# Interface edits in a minibinder against an archaeal helix-turn-helix protein

The starting design is an 82-residue minibinder that sits with its second and third helices, and the loop between them, against a largely helical surface. Its target is an archaeal protein annotated as a transposase putative helix-turn-helix domain-containing protein, possibly represented here by just one domain.

Target sequence: MKSGCIMHKSYKYRLYPNKEQRVALEATLDTCRHLYNNALASRKLQAELYQLPIEKQWITVKKQSKALPVQKKTNEYLPLVHSQVLQDVLRRVNKSFDNFFRHLKSHEKPGFPRFKSYNRYNSFTYLQTGFKIVGKKLELSKIGKVNIKLHRSLKGKIKTCTIKRDIDA

Starting binder: MSKEERYKKLIKELEELVEELFREGEKVKTPEGIKNLLQRYQKRFNELLNKYGFELTLEDNEKAWDAIIEVLREFEKRMAAQ

The two are predicted to dock like this:
């Protein structure tokens, strides 16, 4: 499996992780995907129980973000992922529902946001912290220093870092 | 614990929650009370899937969530018929 390095802003670089790092990257993707699906399912249950549209939702991105520390106490996978990466997962869930509700208000009949299979969840994002370029390596919190191939110098300050898996057939 | 054992344990605990939900539902006489009960159990179902669900296949996860939704629909029907 190849892991493509994505600096989401202006630069794209390929990552060359070692075996241990590839395992950690895959585990991070799996953990994020499962969190996404779990958080999505909570929103589906709320919508099903109160029928759409519901003016006031019990479960919000704010409440789901607040629940992460508690979830980490009973889930062995979540603590192995940087907190801002997990927060970005919840932001993605919320964006899916914001899009869904916007389409409902415009009298469209959108499909309900769907669970993500392995092949449909291929990236995770460090929002502000948890990554740093050091020499020819990208240092990623909870993963390590991953070799990258810098064929150009980076210009300006890098504000976010998205790691993307490129799945070849 | 194998994925099969984890799934079986999840299903056992889900069944226990469902039985508890229906027992508690029989004690509730108001629509507002039913809503509060459903909110509490929705949270408990989510916590259970957080505990067991991260090693399940997508298919097993979807089956578990679909089953929970069907149970909650049945619960609403029974409470509305009272």

All structures and outcomes below are computed predictions that no experiment has checked.

On binder helix 2, Gln42, Asn46 and Asn50 supply hydrogen bonds. In the loop, Phe54 and Glu55 lie beside target Tyr77. Helix 3 runs past target Phe115 and sets Trp65, Ile68, Ile69 and Leu72 against target Leu45. Each mutant is built from, and compared with, the best design so far, which I call the incumbent.

## Ile68 to Val

Changing binder Ile68 to Val makes essentially no difference to predicted complex formation. Ile rests against target Leu45, which the shorter Val hardly reaches. Elsewhere, binder Asn61 gains a hydrogen bond to target Asn38 while binder Asn50 lets go of target Gln71, so gains and losses may cancel. The starting design remains the incumbent.

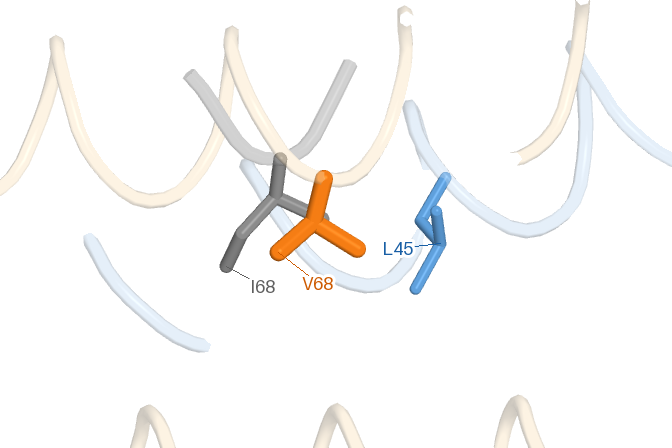
Binder Ile68 to Val beside target Leu45, with the old side chain gray, the new one orange and the target blue. These views use one predicted model apiece and draw its polar contacts as dashes; the text counts only contacts that most of the models share.

## Phe54 to Pro

For this binder, Phe54 to Pro is predicted to hinder binding. The Phe ring nestles among target Thr31, His34, Leu35, Asn75, Tyr77 and Leu78, and its backbone hydrogen-bonds to His34. The mutant cannot be placed reliably on the target. Pro probably fills little of that space and also constrains the loop. Phe54 stays.

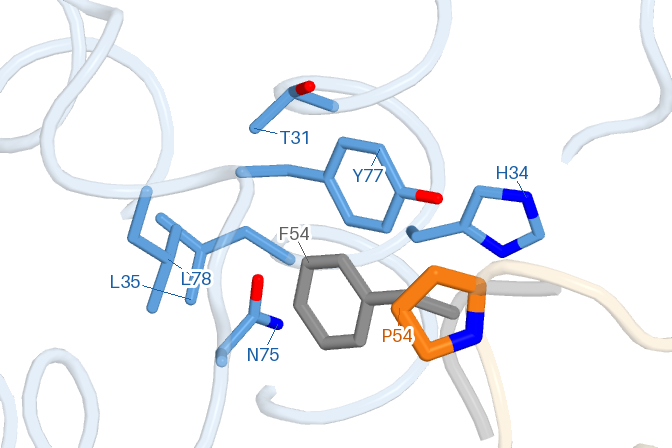
Binder Phe54 to Pro among target Thr31, His34, Leu35, Asn75, Tyr77 and Leu78.

## Phe54 to Leu

Predicted binding with binder Phe54 to Leu worsens sharply. Leu keeps a hydrophobic side chain where Phe meets target His34, Leu35 and Tyr77, yet no dependable bound arrangement emerges. I infer that this site needs the size and flat face of a ring as well as hydrophobicity. The edit is dropped.

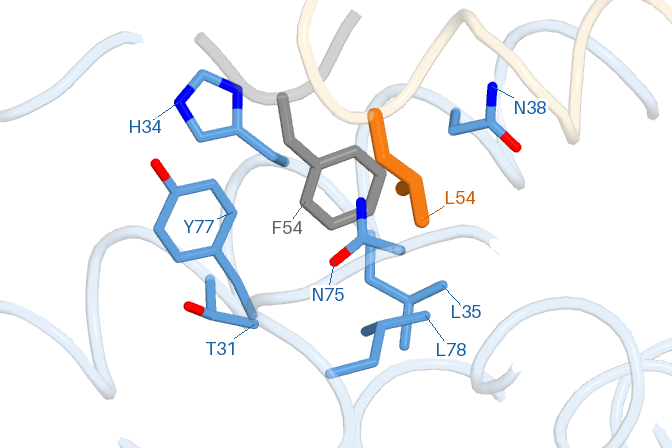
Binder Phe54 to Leu, with target residues including His34, Leu35, Asn38 and Tyr77.

## Glu62 to Tyr and Glu76 to Gly

Binder Glu62 to Tyr with Glu76 to Gly seems to hurt modelled binding. In the incumbent, Glu62 lies against target Phe115 and binder Glu76 only grazes target Leu49. The mutant's placement is uncertain. Tyr might crowd its neighbour, or flexible Gly might destabilize helix 3, but the effects cannot be separated. Neither edit is kept.

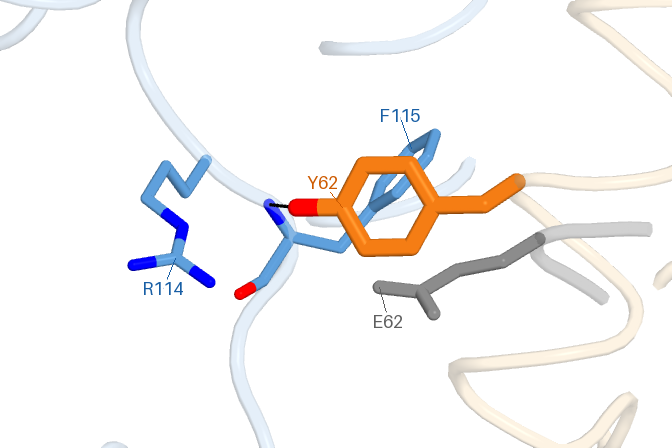
Binder Glu62 to Tyr near target Arg114 and Phe115.

## Arg73 to Tyr

For binder Arg73 to Tyr, the predicted consequence is a large loss in complex formation. Arg reaches from helix 3 to form a salt bridge with target Glu48. The mutant has no trustworthy pose to inspect, but uncharged Tyr cannot replace that charge pair, which is the likely cause. Arg73 stays.

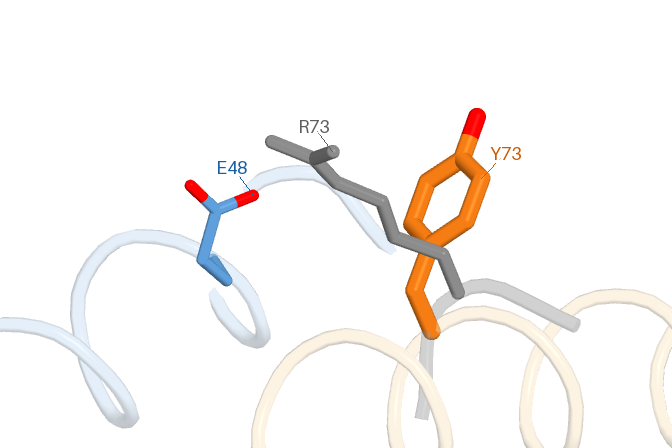
Binder Arg73 to Tyr opposite target Glu48.

## Glu55 to Met

In this binder, Glu55 to Met is predicted to help binding. The loop Glu touches and hydrogen-bonds to target Tyr77, but sits close to the like charge of target Glu76. Met lies against target Asp30, His34 and Tyr77. The backbone hydrogen bond to His34 shifts from binder Phe54 to Met55, and Phe54 picks up target Asn38.

Relief of repulsion and broader packing plausibly outweigh the lost bond to Tyr77. This mutant becomes the incumbent.

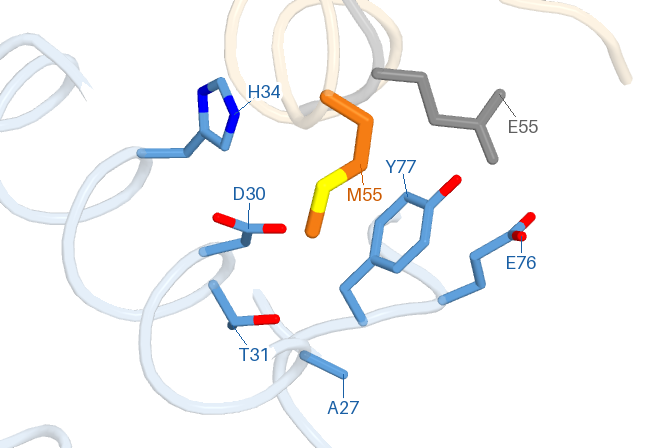
Binder Glu55 to Met, with target residues including Asp30, His34, Glu76 and Tyr77.

## Glu76 to Lys

Computed binding with binder Glu76 to Lys improves. Glu has no persistent partner from this spot late in helix 3, whereas Lys donates a hydrogen bond to the backbone of target Leu49. Binder Trp65 also gains packing and a hydrogen bond with target Asn38, while leaving target Leu45. A long hydrogen-bond donor may simply suit this edge better than an acid. Lys76 joins Met55 in the incumbent.

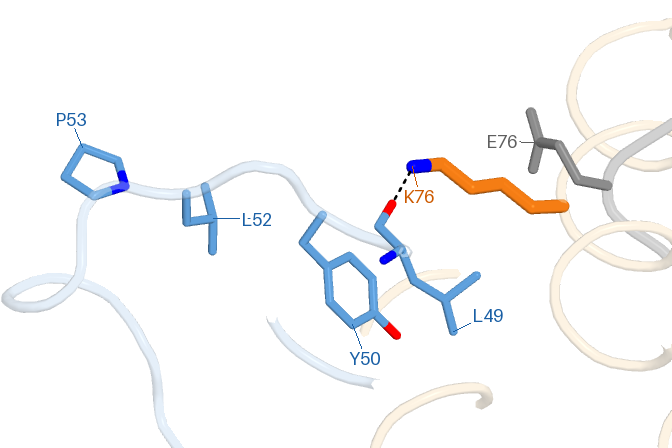
Binder Glu76 to Lys near target Leu49, Tyr50, Leu52 and Pro53.

## Phe54 to Val and Ile68 to Leu

Pairing binder Phe54 to Val with Ile68 to Leu seems to hurt predicted binding badly. The edits remove the ring beside target His34 and Tyr77 and reshape the contact with target Leu45, leaving no credible docking geometry. The earlier Phe54 mutants make the missing ring my main suspect, though Val is not tested alone. The incumbent stands.

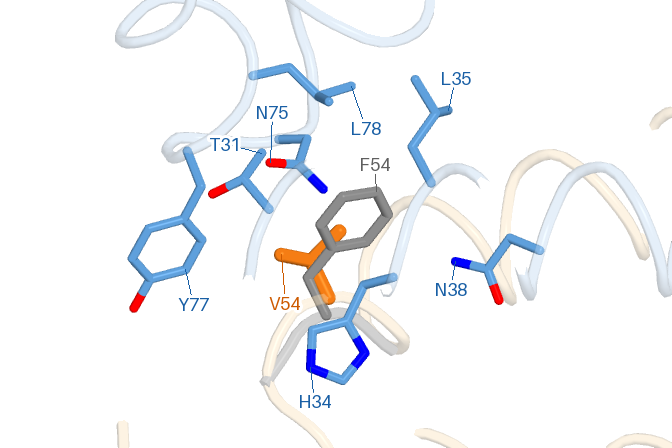
Binder Phe54 to Val, with target residues including His34, Leu35, Tyr77 and Leu78.

## Asn50 to Asp and Arg73 to Glu

Binder Asn50 to Asp with Arg73 to Glu brings a large predicted loss in complex formation. Asn50 hydrogen-bonds to target Gln71 and Thr74, and through its backbone to Asn75, while Arg73 pairs with target Glu48. The new contacts cannot be read with confidence. Asp lacks the donor group of Asn, and Glu would face a like charge, so either could contribute. Both are discarded.

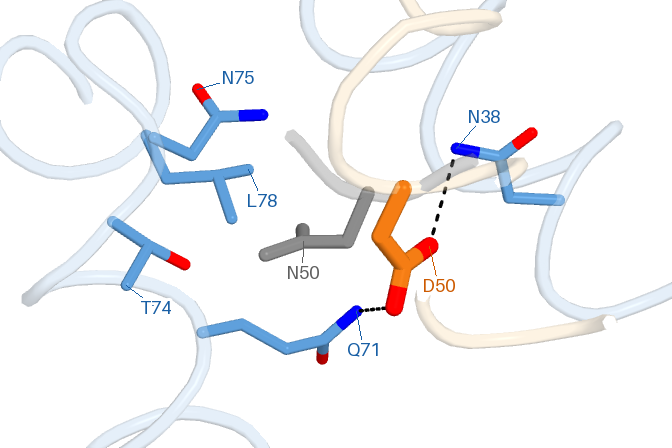
Binder Asn50 to Asp among target Asn38, Gln71, Thr74, Asn75 and Leu78.

## Ile69 to Met

For this binder, Ile69 to Met is expected to hinder binding. In the incumbent, this helix 3 residue presses on target Lys44 and Leu45. Met keeps Leu45 and trades Lys44 for Glu48. That exchange does not clearly explain the loss, although flexible Met may fit less snugly than branched Ile. Ile69 stays.

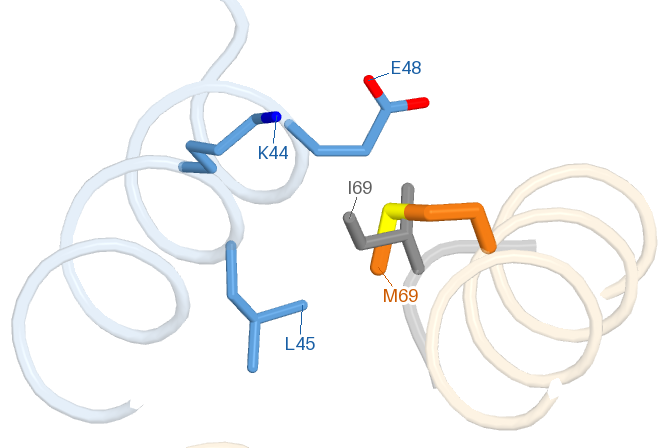
Binder Ile69 to Met against target Lys44, Leu45 and Glu48.

## Leu38 to Met and Arg73 to Tyr

Modelled binding with binder Leu38 to Met and Arg73 to Tyr worsens greatly. On helix 2, Leu38 only brushes target Tyr50, while Met packs against target Leu49 and Tyr50 and makes a backbone hydrogen bond to Tyr50. However, Tyr73 gives up the salt bridge to target Glu48 for a glancing touch on Leu49, and binder Trp65 loses its hydrogen bond to target Asn38.

Since Arg73 to Tyr is also damaging alone, the lost charge pair probably outweighs the added contacts. Neither edit carries forward.

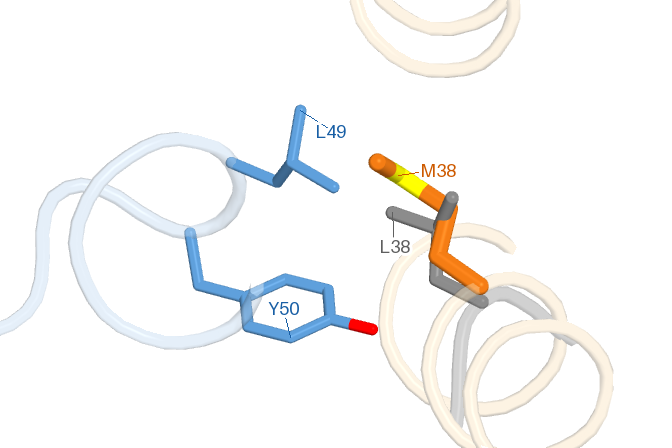
Binder Leu38 to Met beside target Leu49 and Tyr50.

## Ile68 to Leu

On its own, binder Ile68 to Leu seems to hurt computed binding. Contact with target Leu45 becomes marginal, and binder Phe54 trades target Thr31 for Asn38. Val also loosens the Leu45 contact without a penalty, so that alone is no explanation. The branching near the backbone shared by Ile and Val may matter, though the two mutants have different backgrounds. Ile68 is retained.

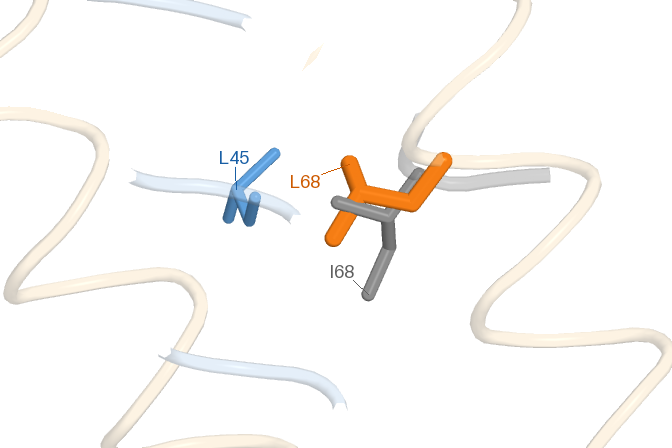
Binder Ile68 to Leu next to target Leu45.

## Leu38 to Val

The predicted consequence of binder Leu38 to Val is a loss in complex formation. Val rests on target Leu49, replacing a faint contact with Tyr50, and the hydrogen bond from binder Lys76 moves from the backbone of target Leu49 to that of Glu48. These shifts leave the cause unclear; the lower helix propensity of Val is one possibility. The incumbent is unchanged.

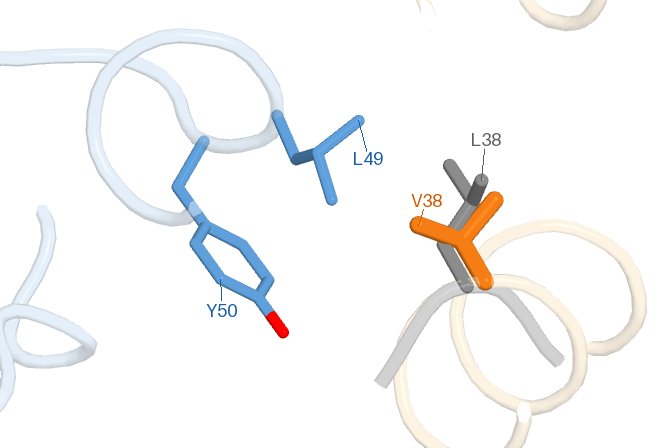
Binder Leu38 to Val with target Leu49 and Tyr50.

## Gln39 to Ile and Leu49 to Phe

For this binder, Gln39 to Ile with Leu49 to Phe is predicted to help binding greatly. Both sit on helix 2. Gln39 leans on target Trp58, whereas Ile has no lasting target contact. Binder Leu49 makes a backbone hydrogen bond to target Asn38, which Phe only skims.

The new contacts appear elsewhere: binder Gly53 hydrogen-bonds through its backbone to target Asn38, binder Asn61 meets target Phe115, and binder Arg6 settles against target Tyr77. Meanwhile Arg6 loses a salt bridge to target Glu76, Phe54 leaves target Thr31, and Lys76 loses its hydrogen bond to target Leu49.

Direct contacts do not explain so large a gain. The hydrophobic pair may repack the binder and reseat its loop, but neither edit can be credited alone. Both enter the incumbent.

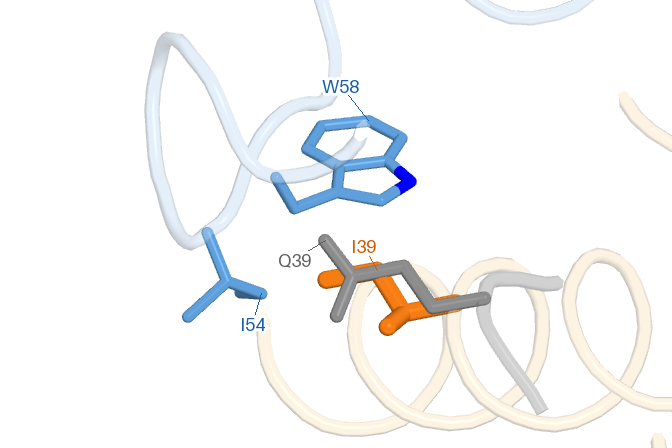
Binder Gln39 to Ile near target Ile54 and Trp58.

## Ile39 to Gln and Leu56 to Pro

Predicted binding with binder Ile39 to Gln and Leu56 to Pro worsens markedly. Ile39 has no regular target partner, but the backbone of loop residue Leu56 hydrogen-bonds to target His34. The mutant yields no reliable complex. Pro lacks a backbone NH and could disrupt that bond or distort the loop, although the return to Gln may also contribute. Neither edit is adopted.

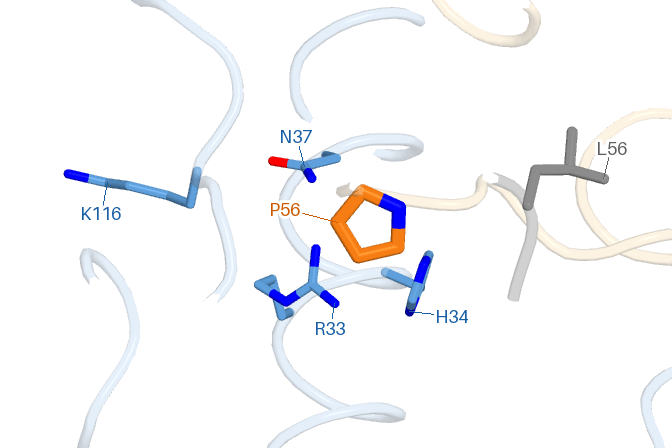
Binder Leu56 to Pro, laid onto the earlier design's pose, with target Arg33, His34, Asn37 and Lys116.

## What this target wants from a binder

The best design overall carries Gln39 to Ile, Leu49 to Phe, Glu55 to Met and Glu76 to Lys. It ranks far above the start in predicted binding, and its interface is modelled with confidence.

Final binder: MSKEERYKKLIKELEELVEELFREGEKVKTPEGIKNLLIRYQKRFNELFNKYGFMLTLEDNEKAWDAIIEVLREFKKRMAAQ

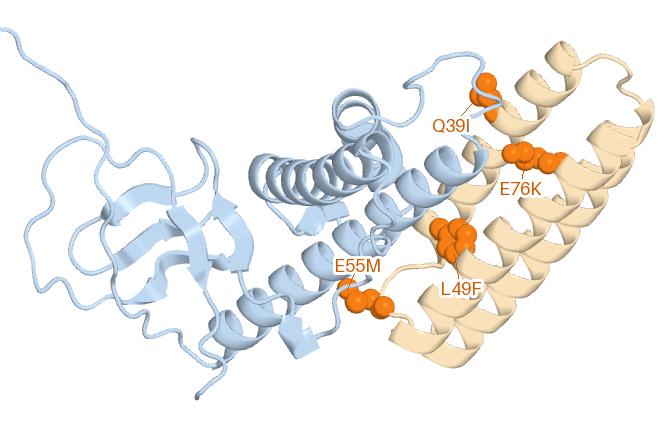
The whole final complex, with the target pale blue, the binder pale orange and side chains that differ from the start as orange spheres.

In the binder loop, the predictions favor aromatic Phe54 against target His34, Leu35, Tyr77 and Leu78, and uncharged Met55 near the target's acidic residues. The backbone at positions 53, 55 and 56 supplies hydrogen bonds to target Asn38 and His34. On helix 2, the favored design combines polar Asn46 and Asn50 with the hydrophobic pair Ile39 and Phe49.

On helix 3, the predictions favor positive Arg73 opposite target Glu48, Ile at 69, and Ile or perhaps Val at 68. Binder Trp65 and Leu72, never varied here, also cover target Leu45. Lys is preferred to Glu at 76, where it ends up against target Leu49 and Gln51.

The predictions argue against shrinking binder Phe54, removing the positive charge at 73 and, more tentatively, putting Pro in the loop. Even conservative swaps need checking, since Leu at 68, Met at 69 and Val at 38 each weaken predicted binding.